# Nanobody mutations at the surface of a 4'-phosphopantetheinyl transferase

The target is a 4'-phosphopantetheinyl transferase from Actinomycetes.

Target sequence: MTTGRLCPRCGSSSHGRPWLRVDGRDHHVSLSRSGPHLVTVISAEPVGVDVESVAAVANRWDPALVLADGERAGTDEDRGRTWARKEAVLKRRGTGLATPMVDVLLAAESWRDLPGPPGYVVAVSPAGPGAGAP

Starting nanobody, numbered sequentially rather than by an antibody scheme: EVQVVESGGGLVQPGGSLRLSCAASGFTLSDYNTAVGWYRQAPGNQHERVAIILGKGTRKYPDSVKGRFTISRDNAKNTGYLQMNSLKSEDTAVYYCATLFFVSSYDYNPYWGQGTQVTVSS

Co-folded model of the target and the binder:
């Protein structure tokens, strides 16, 4: 079992998207940290995960930088959810370096919420096995 | 060196119009990782963002100026613009341009101009 990183933009192995190889097969890995929590997802397909503190998102929330036209997030939990979903989507893409969240329309993306610790929210992209069916 | 220079301010009567310009140098505006924002500050007040143009052209305005102000940008000229119509005395302030250079999906480095005075008075 081997692991490393690869930047899809510059080809460097000192930063960029993590990868994992087991028995000659490549796997996609996504990690996210928030407070004391670390979330890791491994998949045969490109994947992104994000964990966020609801309070931390609320404290720095600027809807002009996050919400695409037609999106709403009225409660602090909605804001945390929106943030985590967009980060997971962008991590899955791996090619949108510095793409502002406002340019992500969640209704056009594949994602799913996961259970998180109290005060935290977790999202993954894509929605997972059967995402196109649900 | 990154520089941002505003122009187009001045004295104007209520109901009048002004067009502010924000010329950037030392970097290139792009549709993906840059935004242009206009802010204003009257004496004794905090900065108020009055317009921002983001990413792929999304524009945002607070209610105080919506319908009267229009932000735009011309990446070929490396310049942002603020068209201000139906000006009111309450719009009197120093107007600042900021170019926002995103380093992540949310975080950015702002580059501020020196400000241009707009005075709306009879």
């Amino acid at each position: 079992m081997t692991t490393g990183r690869l930047c899809p933009r510059c080809g460097s192995s000192s930063h960029g998207r993590p990868w994992l190889r087991v028995d000659g097969r490549d796997h996609h890995v996504s990690l996210s940290r928030s407070g004391p929590h670390l979330v890791t997802v491994i998949s045969a397909e490109p994947v992104g995960v994000d964990v966020e503190s609801v309070a931390a998102v609320a404290n720095r929330w600027d809807p002009a930088l996050v919400l695409a036209d037609g999106e709403r997030a009225g409660t602090d939990e909605d804001r945390g959810r929106t943030w985590a979903r967009k980060e997971a989507v962008l991590k899955r893409r791996g090619t949108g370096l510095a793409t502002p969240m406002v340019d992500v329309l969640l209704a056009a993306e594949s994602w799913r919420d996961l259970p998180g610790p109290p005060g935290y929210v977790v999202a993954v992209s894509p929605a997972g096995p059967g995402a196109g069916a649900p | 060196e990154v520089q941002v220079v505003e122009s187009g301010g001045g004295l104007v009567q209520p109901g009048g119009s002004l067009r502010l310009s924000c010329a950037a140098s030392g970097f290139t505006l792009s549709d993906y990782n840059t935004a242009v924002g206009w802010y204003r500050q009257a004496p004794g007040n905090q900065h108020e963002r009055v317009a921002i143009i983001l990413g792929k052209g999304t524009r945002k305005y607070p209610d105080s100026v919506k319908g009267r102000f229009t932000i735009s940008r011309d990446n070929a000229k490396n310049t942002g613009y603020l068209q201000m119509n139906s000006l009111k005395s309450e719009d009197t302030a120093v107007y600042y341009c900021a170019t926002l250079f995103f380093v992540s999906s949310y975080d950015y480095n702002p580059y501020w101009g020196q400000g241009t005075q707009v005075t709306v008075s009879s």

All structures and outcomes here are computed, not measured, and each effect comes from comparing predicted interfaces.

## The CDR loops and the target's Leu97–Asp103 stretch

If the Ser105Asp mutant were built, would it beat the starting design at binding the target? Probably not; it is predicted to fall far short. In CDR3, Ser105 hydrogen-bonds to target Glu87 and lies against target Met101, to which it also bonds backbone to backbone. With aspartate, the nanobody has no reliable placement, plausibly because a negative charge now faces that of Glu87. The starting sequence remains the working design.

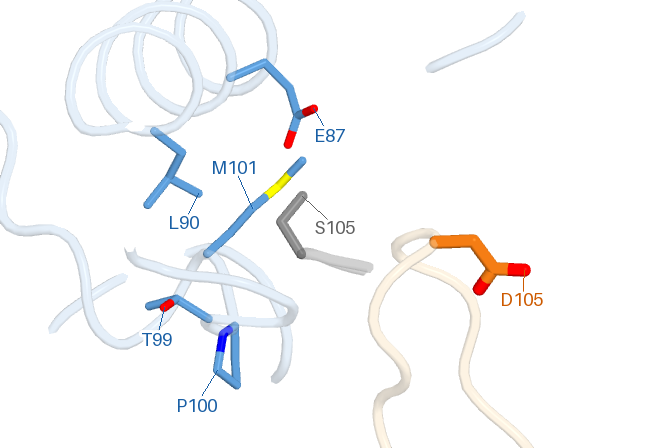
Ser105Asp overlaid on the starting pose, with the old side chain gray, the new one orange and target residues, including Glu87 and Met101, blue. The close-ups each come from a single predicted structure, whose polar contacts are dashed; only those that persist from model to model count as bonds in the text.

Would Leu54Ile/Gly55Arg/Phe101Lys help or hurt the interaction? Help, according to the prediction. In CDR2, Leu54 rests against target Val102, whereas Ile54 reaches target Pro100 as well. Binder positions 55 and 101 make no consistent contact before or after. Isoleucine may fit this nonpolar patch better, but this comparison cannot credit any one mutation. All three enter the working design.

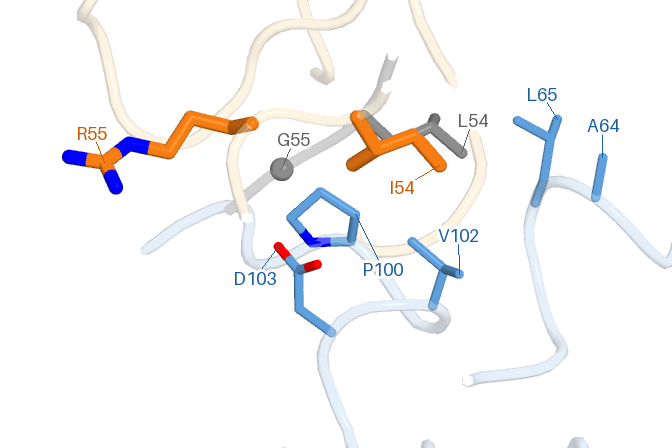
Leu54Ile and Gly55Arg, shown with target Pro100, Val102 and Asp103.

Is Tyr32Ser/Val103Thr/Ser104Gly harmful or helpful? Very harmful, the modelling suggests. Tyr32 in CDR1 lies against target Leu97 and Ala98 and hydrogen-bonds to the Ala98 backbone, while the binder's Val103 and Ser104 only graze that loop. The mutant yields no dependable complex. Serine is probably too short to replace the tyrosine, and glycine may loosen CDR3, but the effects cannot be separated.

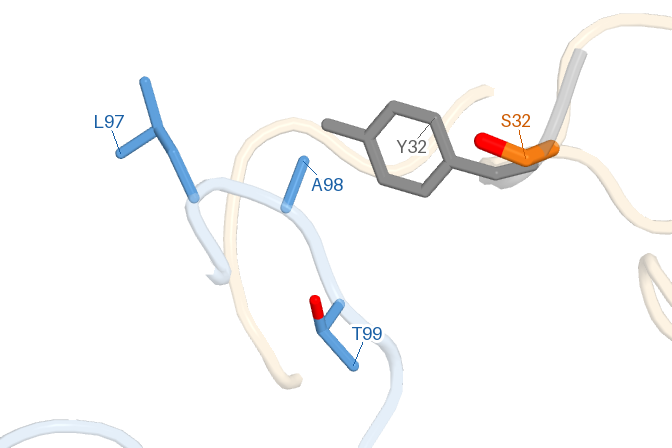
Tyr32Ser beside target Leu97, Ala98 and Thr99.

Does Pro110Glu leave binding intact? No, it is predicted to impair binding severely. Neither proline nor glutamate at this CDR3 position keeps up any contact with the target, so contacts do not explain the result. Proline restricts the backbone and may help hold the loop in shape. It stays in the working design.

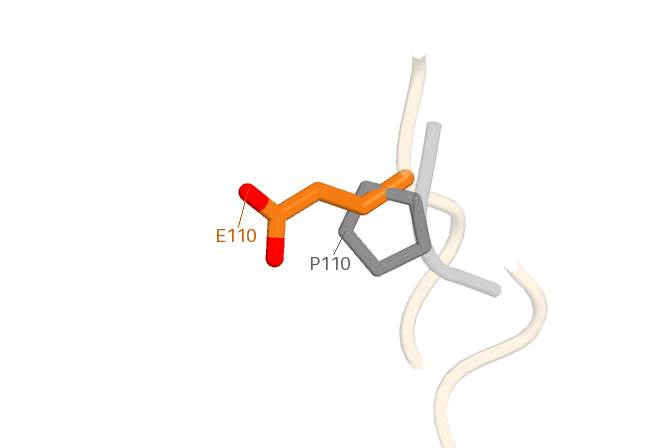
Pro110Glu, with no target residue near enough to be drawn.

## CDR2 near target Asp69 and Val102

True or false: the Thr58Gln mutant binds less tightly than the working design. False; it is predicted to bind more tightly. The binder's Thr58 only brushes target Asp69, Val102 and Asp103. Gln58 hydrogen-bonds to the backbones of Asp69 and Val102 and leans on Asp69. The longer reach of its amide seems to outweigh a lost contact between binder Ile54 and target Pro100. Gln58 is carried forward.

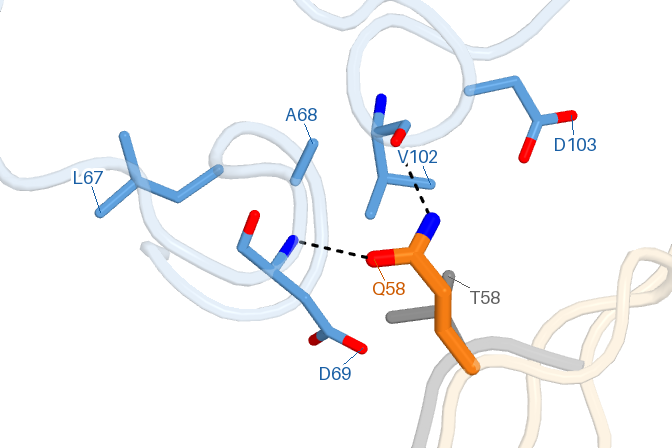
Thr58Gln among target Ala68, Asp69, Val102 and Asp103.

Supposing Ile54Leu were made, would it outdo the working design? Probably not; its computed binding is weaker. Both isomers touch target Val102, but with leucine the binder's Gln58 loses its backbone hydrogen bonds and its packing against target Asp69. A new bond from Gln58 to target Asp103 and a contact between binder Tyr106 and target Asp62 apparently do not compensate. Ile54 stays, and its shape may help to position Gln58.

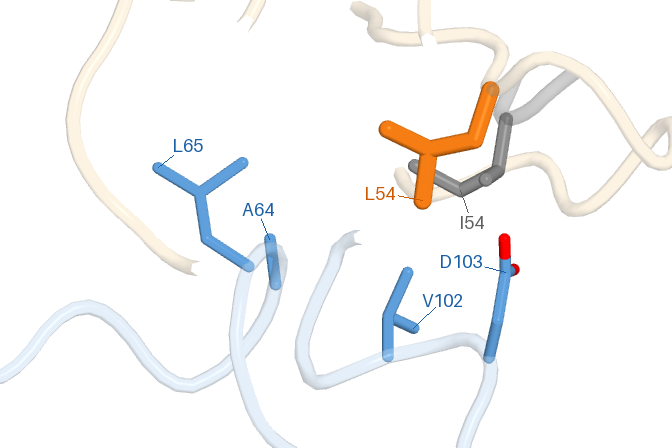
Ile54Leu with target Ala64, Leu65, Val102 and Asp103.

## CDR3 and CDR2 around target Leu65 and Met101

Would Tyr106Ile help or hurt the interaction? It is expected to hurt a great deal. The binder's Tyr106 nestles against target Leu65, Val66, Trp83 and Met101 and hydrogen-bonds to the backbone of target Arg60 and Asp62. Isoleucine keeps the packing except at Val66, but its short, nonpolar side chain cannot supply those bonds. That probably explains the loss, which occurs even though binder Asp107 gains a salt bridge to target Arg60.

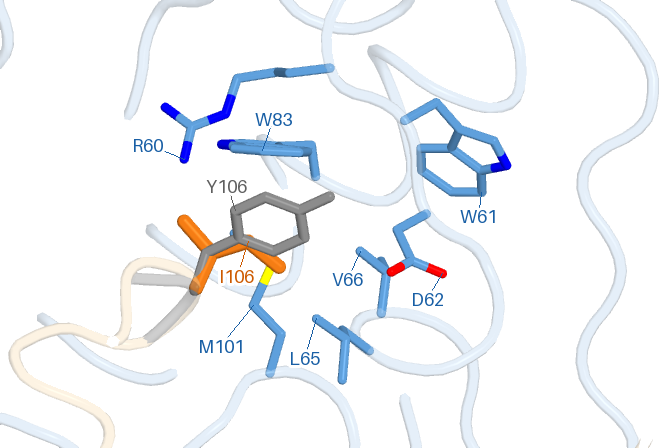
Tyr106Ile among target Arg60, Asp62, Leu65, Val66, Trp83 and Met101.

Is Ser104Leu harmful or helpful? Strongly harmful, by prediction. The binder's Ser104 only skims target Ala98 and Thr99, yet the leucine mutant cannot be placed on the target with any certainty. Such light contacts do not account for so large an effect. A bulky side chain may crowd this part of CDR3 or alter its shape.

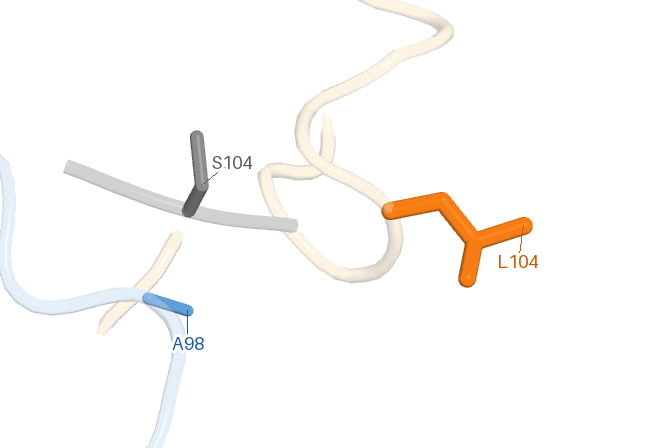
Ser104Leu overlaid on the working design's pose, near target Ala98.

Does Gln58Thr/Ser104Gly/Ser105Ala leave binding intact? No, modelled binding is far weaker. In the binder, Thr58 lacks glutamine's hydrogen bonds to the backbone of target Asp69 and Val102, while Gly104 grazes the target much as serine does. Ala105 keeps the backbone bond and packing with target Met101 but has no hydroxyl for target Glu87. The missing hydrogen bonds are a likely cause, though each mutation's share is unknown.

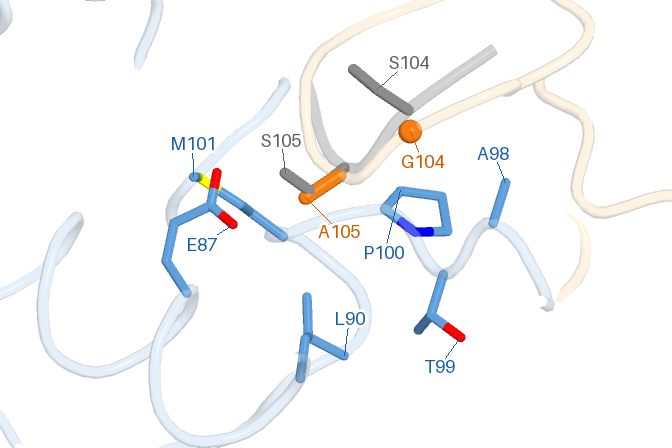
Ser105Ala and Ser104Gly with target Glu87, Ala98, Thr99 and Met101.

True or false: the Tyr108Leu mutant holds the target less tightly than the working design does. True, and by a wide predicted margin. The binder's Tyr108 rests on Leu65 in a target helix. Leucine is hydrophobic too, but gives no trustworthy bound arrangement, which suggests that the flat ring offers something a branched chain cannot.

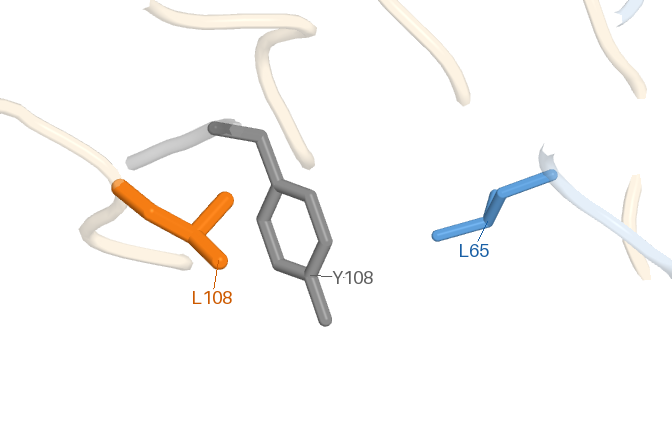
Tyr108Leu overlaid on the working design's pose, beside target Leu65.

If Tyr106Gln were built, would it bind better than the working design? Probably not; it is expected to do much worse, and no convincing complex emerges. Glutamine can form hydrogen bonds, but it is shorter than tyrosine and has no ring. It presumably cannot both cover the nonpolar patch at target Leu65 and Trp83 and reach the backbone of target Arg60 and Asp62.

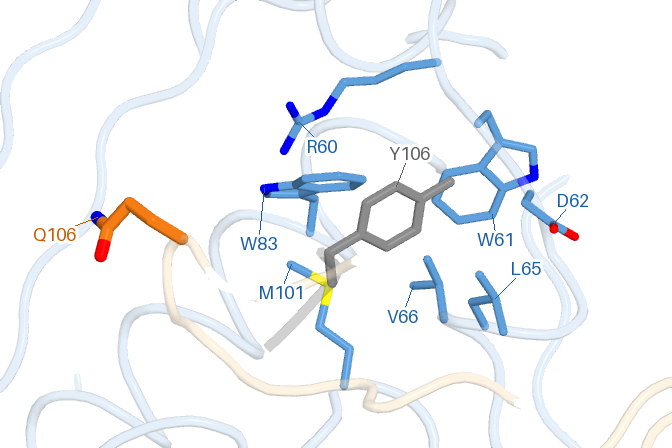
Tyr106Gln overlaid on the working design's pose, with target Arg60, Asp62, Leu65 and Trp83.

Would Tyr108Trp help or hurt? Hurt, and badly, in the prediction. Tryptophan could in principle offer target Leu65 an aromatic face as tyrosine does, yet the mutant's position on the target is uncertain. Being aromatic appears not to be enough. The larger ring system may not fit, or tyrosine's hydroxyl may have a role that these contacts do not reveal.

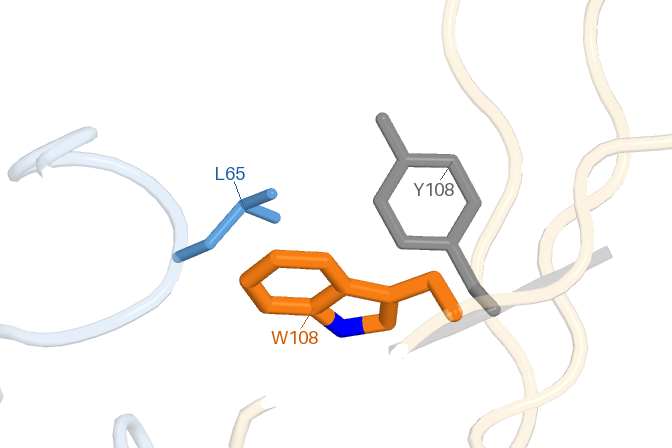
Tyr108Trp beside target Leu65.

Is Tyr108Gly harmful or helpful? Very harmful, the computation indicates, with no reliable pose to inspect. Glycine removes the side chain that meets target Leu65 and makes the backbone more flexible. Taken with the leucine and tryptophan mutants, this points to a need for tyrosine's particular size and shape.

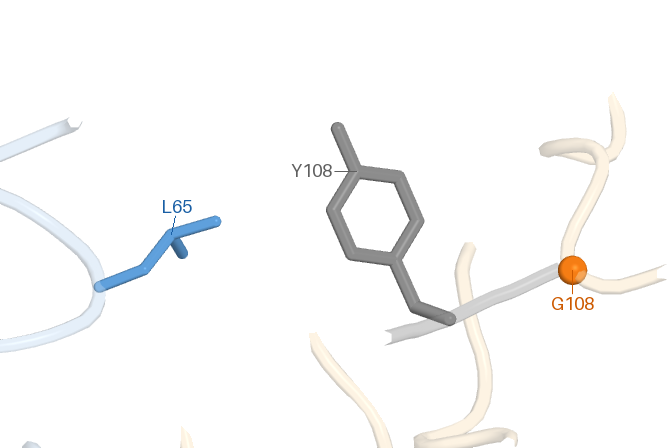
Tyr108Gly overlaid on the working design's pose, next to target Leu65.

Does Ile54Leu/Val103Glu/Tyr108Ala preserve binding? No, predicted binding falls sharply. In the working design, Ile54 meets target Val102, Val103 brushes target Ala98 and Tyr108 meets target Leu65; the mutant has no dependable placement. Ile54Leu is unfavorable alone, as are the other replacements of Tyr108, so both changes may contribute. The effect of Val103Glu is not isolated.

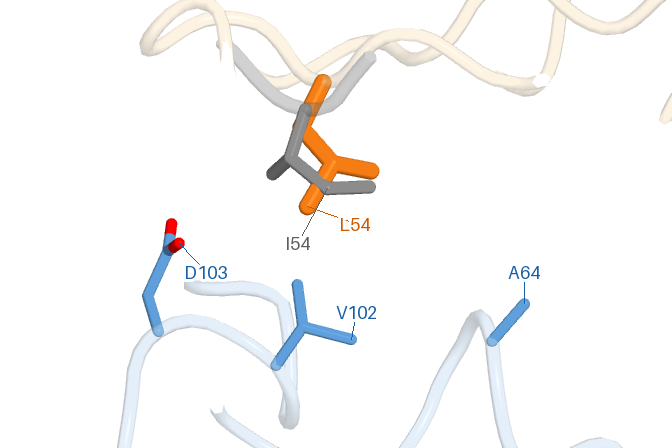
Ile54Leu with target Ala64, Val102 and Asp103.

True or false: the Phe102Ile mutant binds less tightly than the working design. True; it is modelled as binding far less tightly. The binder's Phe102 lies against target Pro100, and aromatic faces generally pair well with proline rings. Isoleucine is nonpolar but has no such face, which may be why no well-defined complex is predicted.

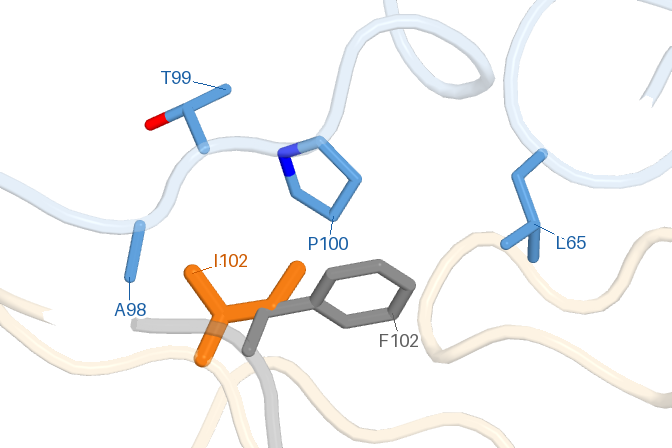
Phe102Ile overlaid on the working design's pose, with target Leu65, Ala98, Thr99 and Pro100.

Would a Tyr106Lys mutant beat the working design at binding? Probably not; the prediction puts it far behind and leaves its pose unsettled. Lysine is long and can donate hydrogen bonds, but it would bring a charge to where tyrosine's ring meets target Leu65, Val66, Trp83 and Met101. As with isoleucine and glutamine, what seems to be missing is a ring with a polar tip.

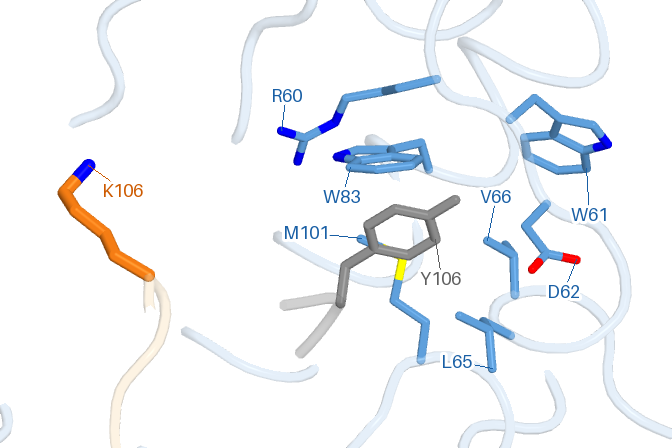
Tyr106Lys overlaid on the working design's pose, among target Asp62, Leu65, Val66, Trp83 and Met101.

## CDR2 near target Pro100 and Asp103

Would Arg55Gly help or hurt the interaction? Help, according to the modelling. The binder's Arg55 has no lasting target contact, and Gly55 only grazes target Pro100 and Asp103, but its neighbors gain. Ile54 now reaches target Leu65 and Pro100, and the Lys56 backbone hydrogen-bonds to target Asp103. Meanwhile, binder Asn33 loses its bond to the target's Ala98 backbone and its contact with Pro100, and binder Gln58 stops packing against target Asp69. Glycine's backbone freedom may let CDR2 settle more favorably, and the mutation is kept.

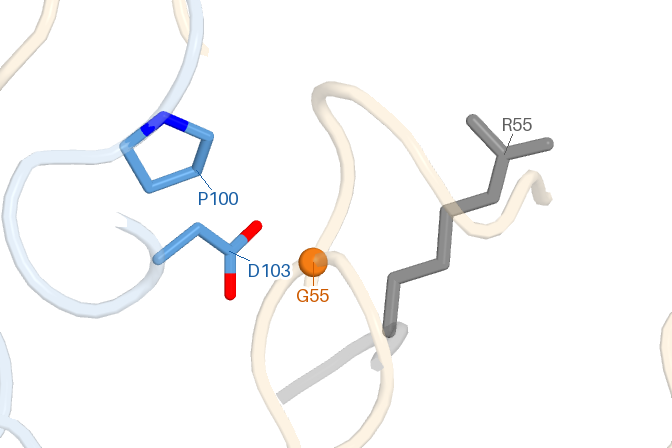
Arg55Gly with target Pro100 and Asp103.

## The whole interface

The best design overall differs from the start by Leu54Ile/Thr58Gln/Phe101Lys. It is predicted to bind far better than the start, with a confidently modelled interface. Phe101Lys is never tested alone and makes no consistent target contact, so its contribution is unknown.

Its sequence: EVQVVESGGGLVQPGGSLRLSCAASGFTLSDYNTAVGWYRQAPGNQHERVAIIIGKGQRKYPDSVKGRFTISRDNAKNTGYLQMNSLKSEDTAVYYCATLKFVSSYDYNPYWGQGTQVTVSS

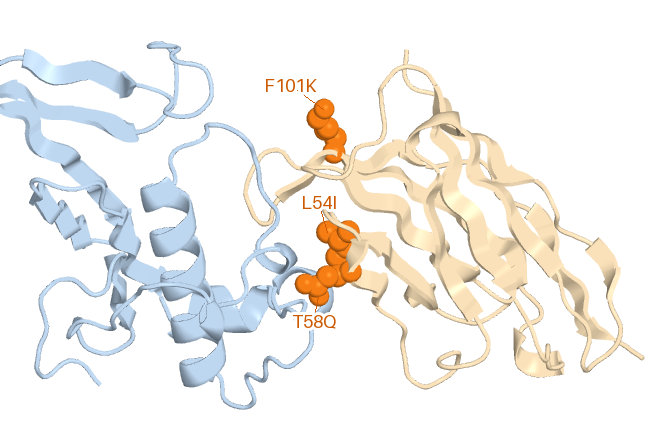
The final complex, with the target pale blue, the binder pale orange and side chains that differ from the start as orange spheres.

The predictions favor a CDR3 with closely fitted aromatic residues. Tyr106 offers a ring to target Leu65, Val66, Trp83 and Met101 while hydrogen-bonding to the nearby backbone. Tyr108 covers target Leu65, and Phe102 meets target Pro100. Among these rings, the small, neutral Ser105 bonds to target Glu87 and Met101.

In CDR2, they favor isoleucine at 54 for nonpolar packing, glycine over arginine at 55, and glutamine at 58 to reach the backbone of target Asp69 and Val102. The binder's Arg49, Lys60 and Asp107 form salt bridges with target Asp62, Asp69 and Arg60, respectively, though no mutant tests them.

The predictions argue against replacing the aromatics at binder positions 102, 106 and 108, putting an acid at 105, adding bulk at 104, or exchanging Pro110 for glutamate.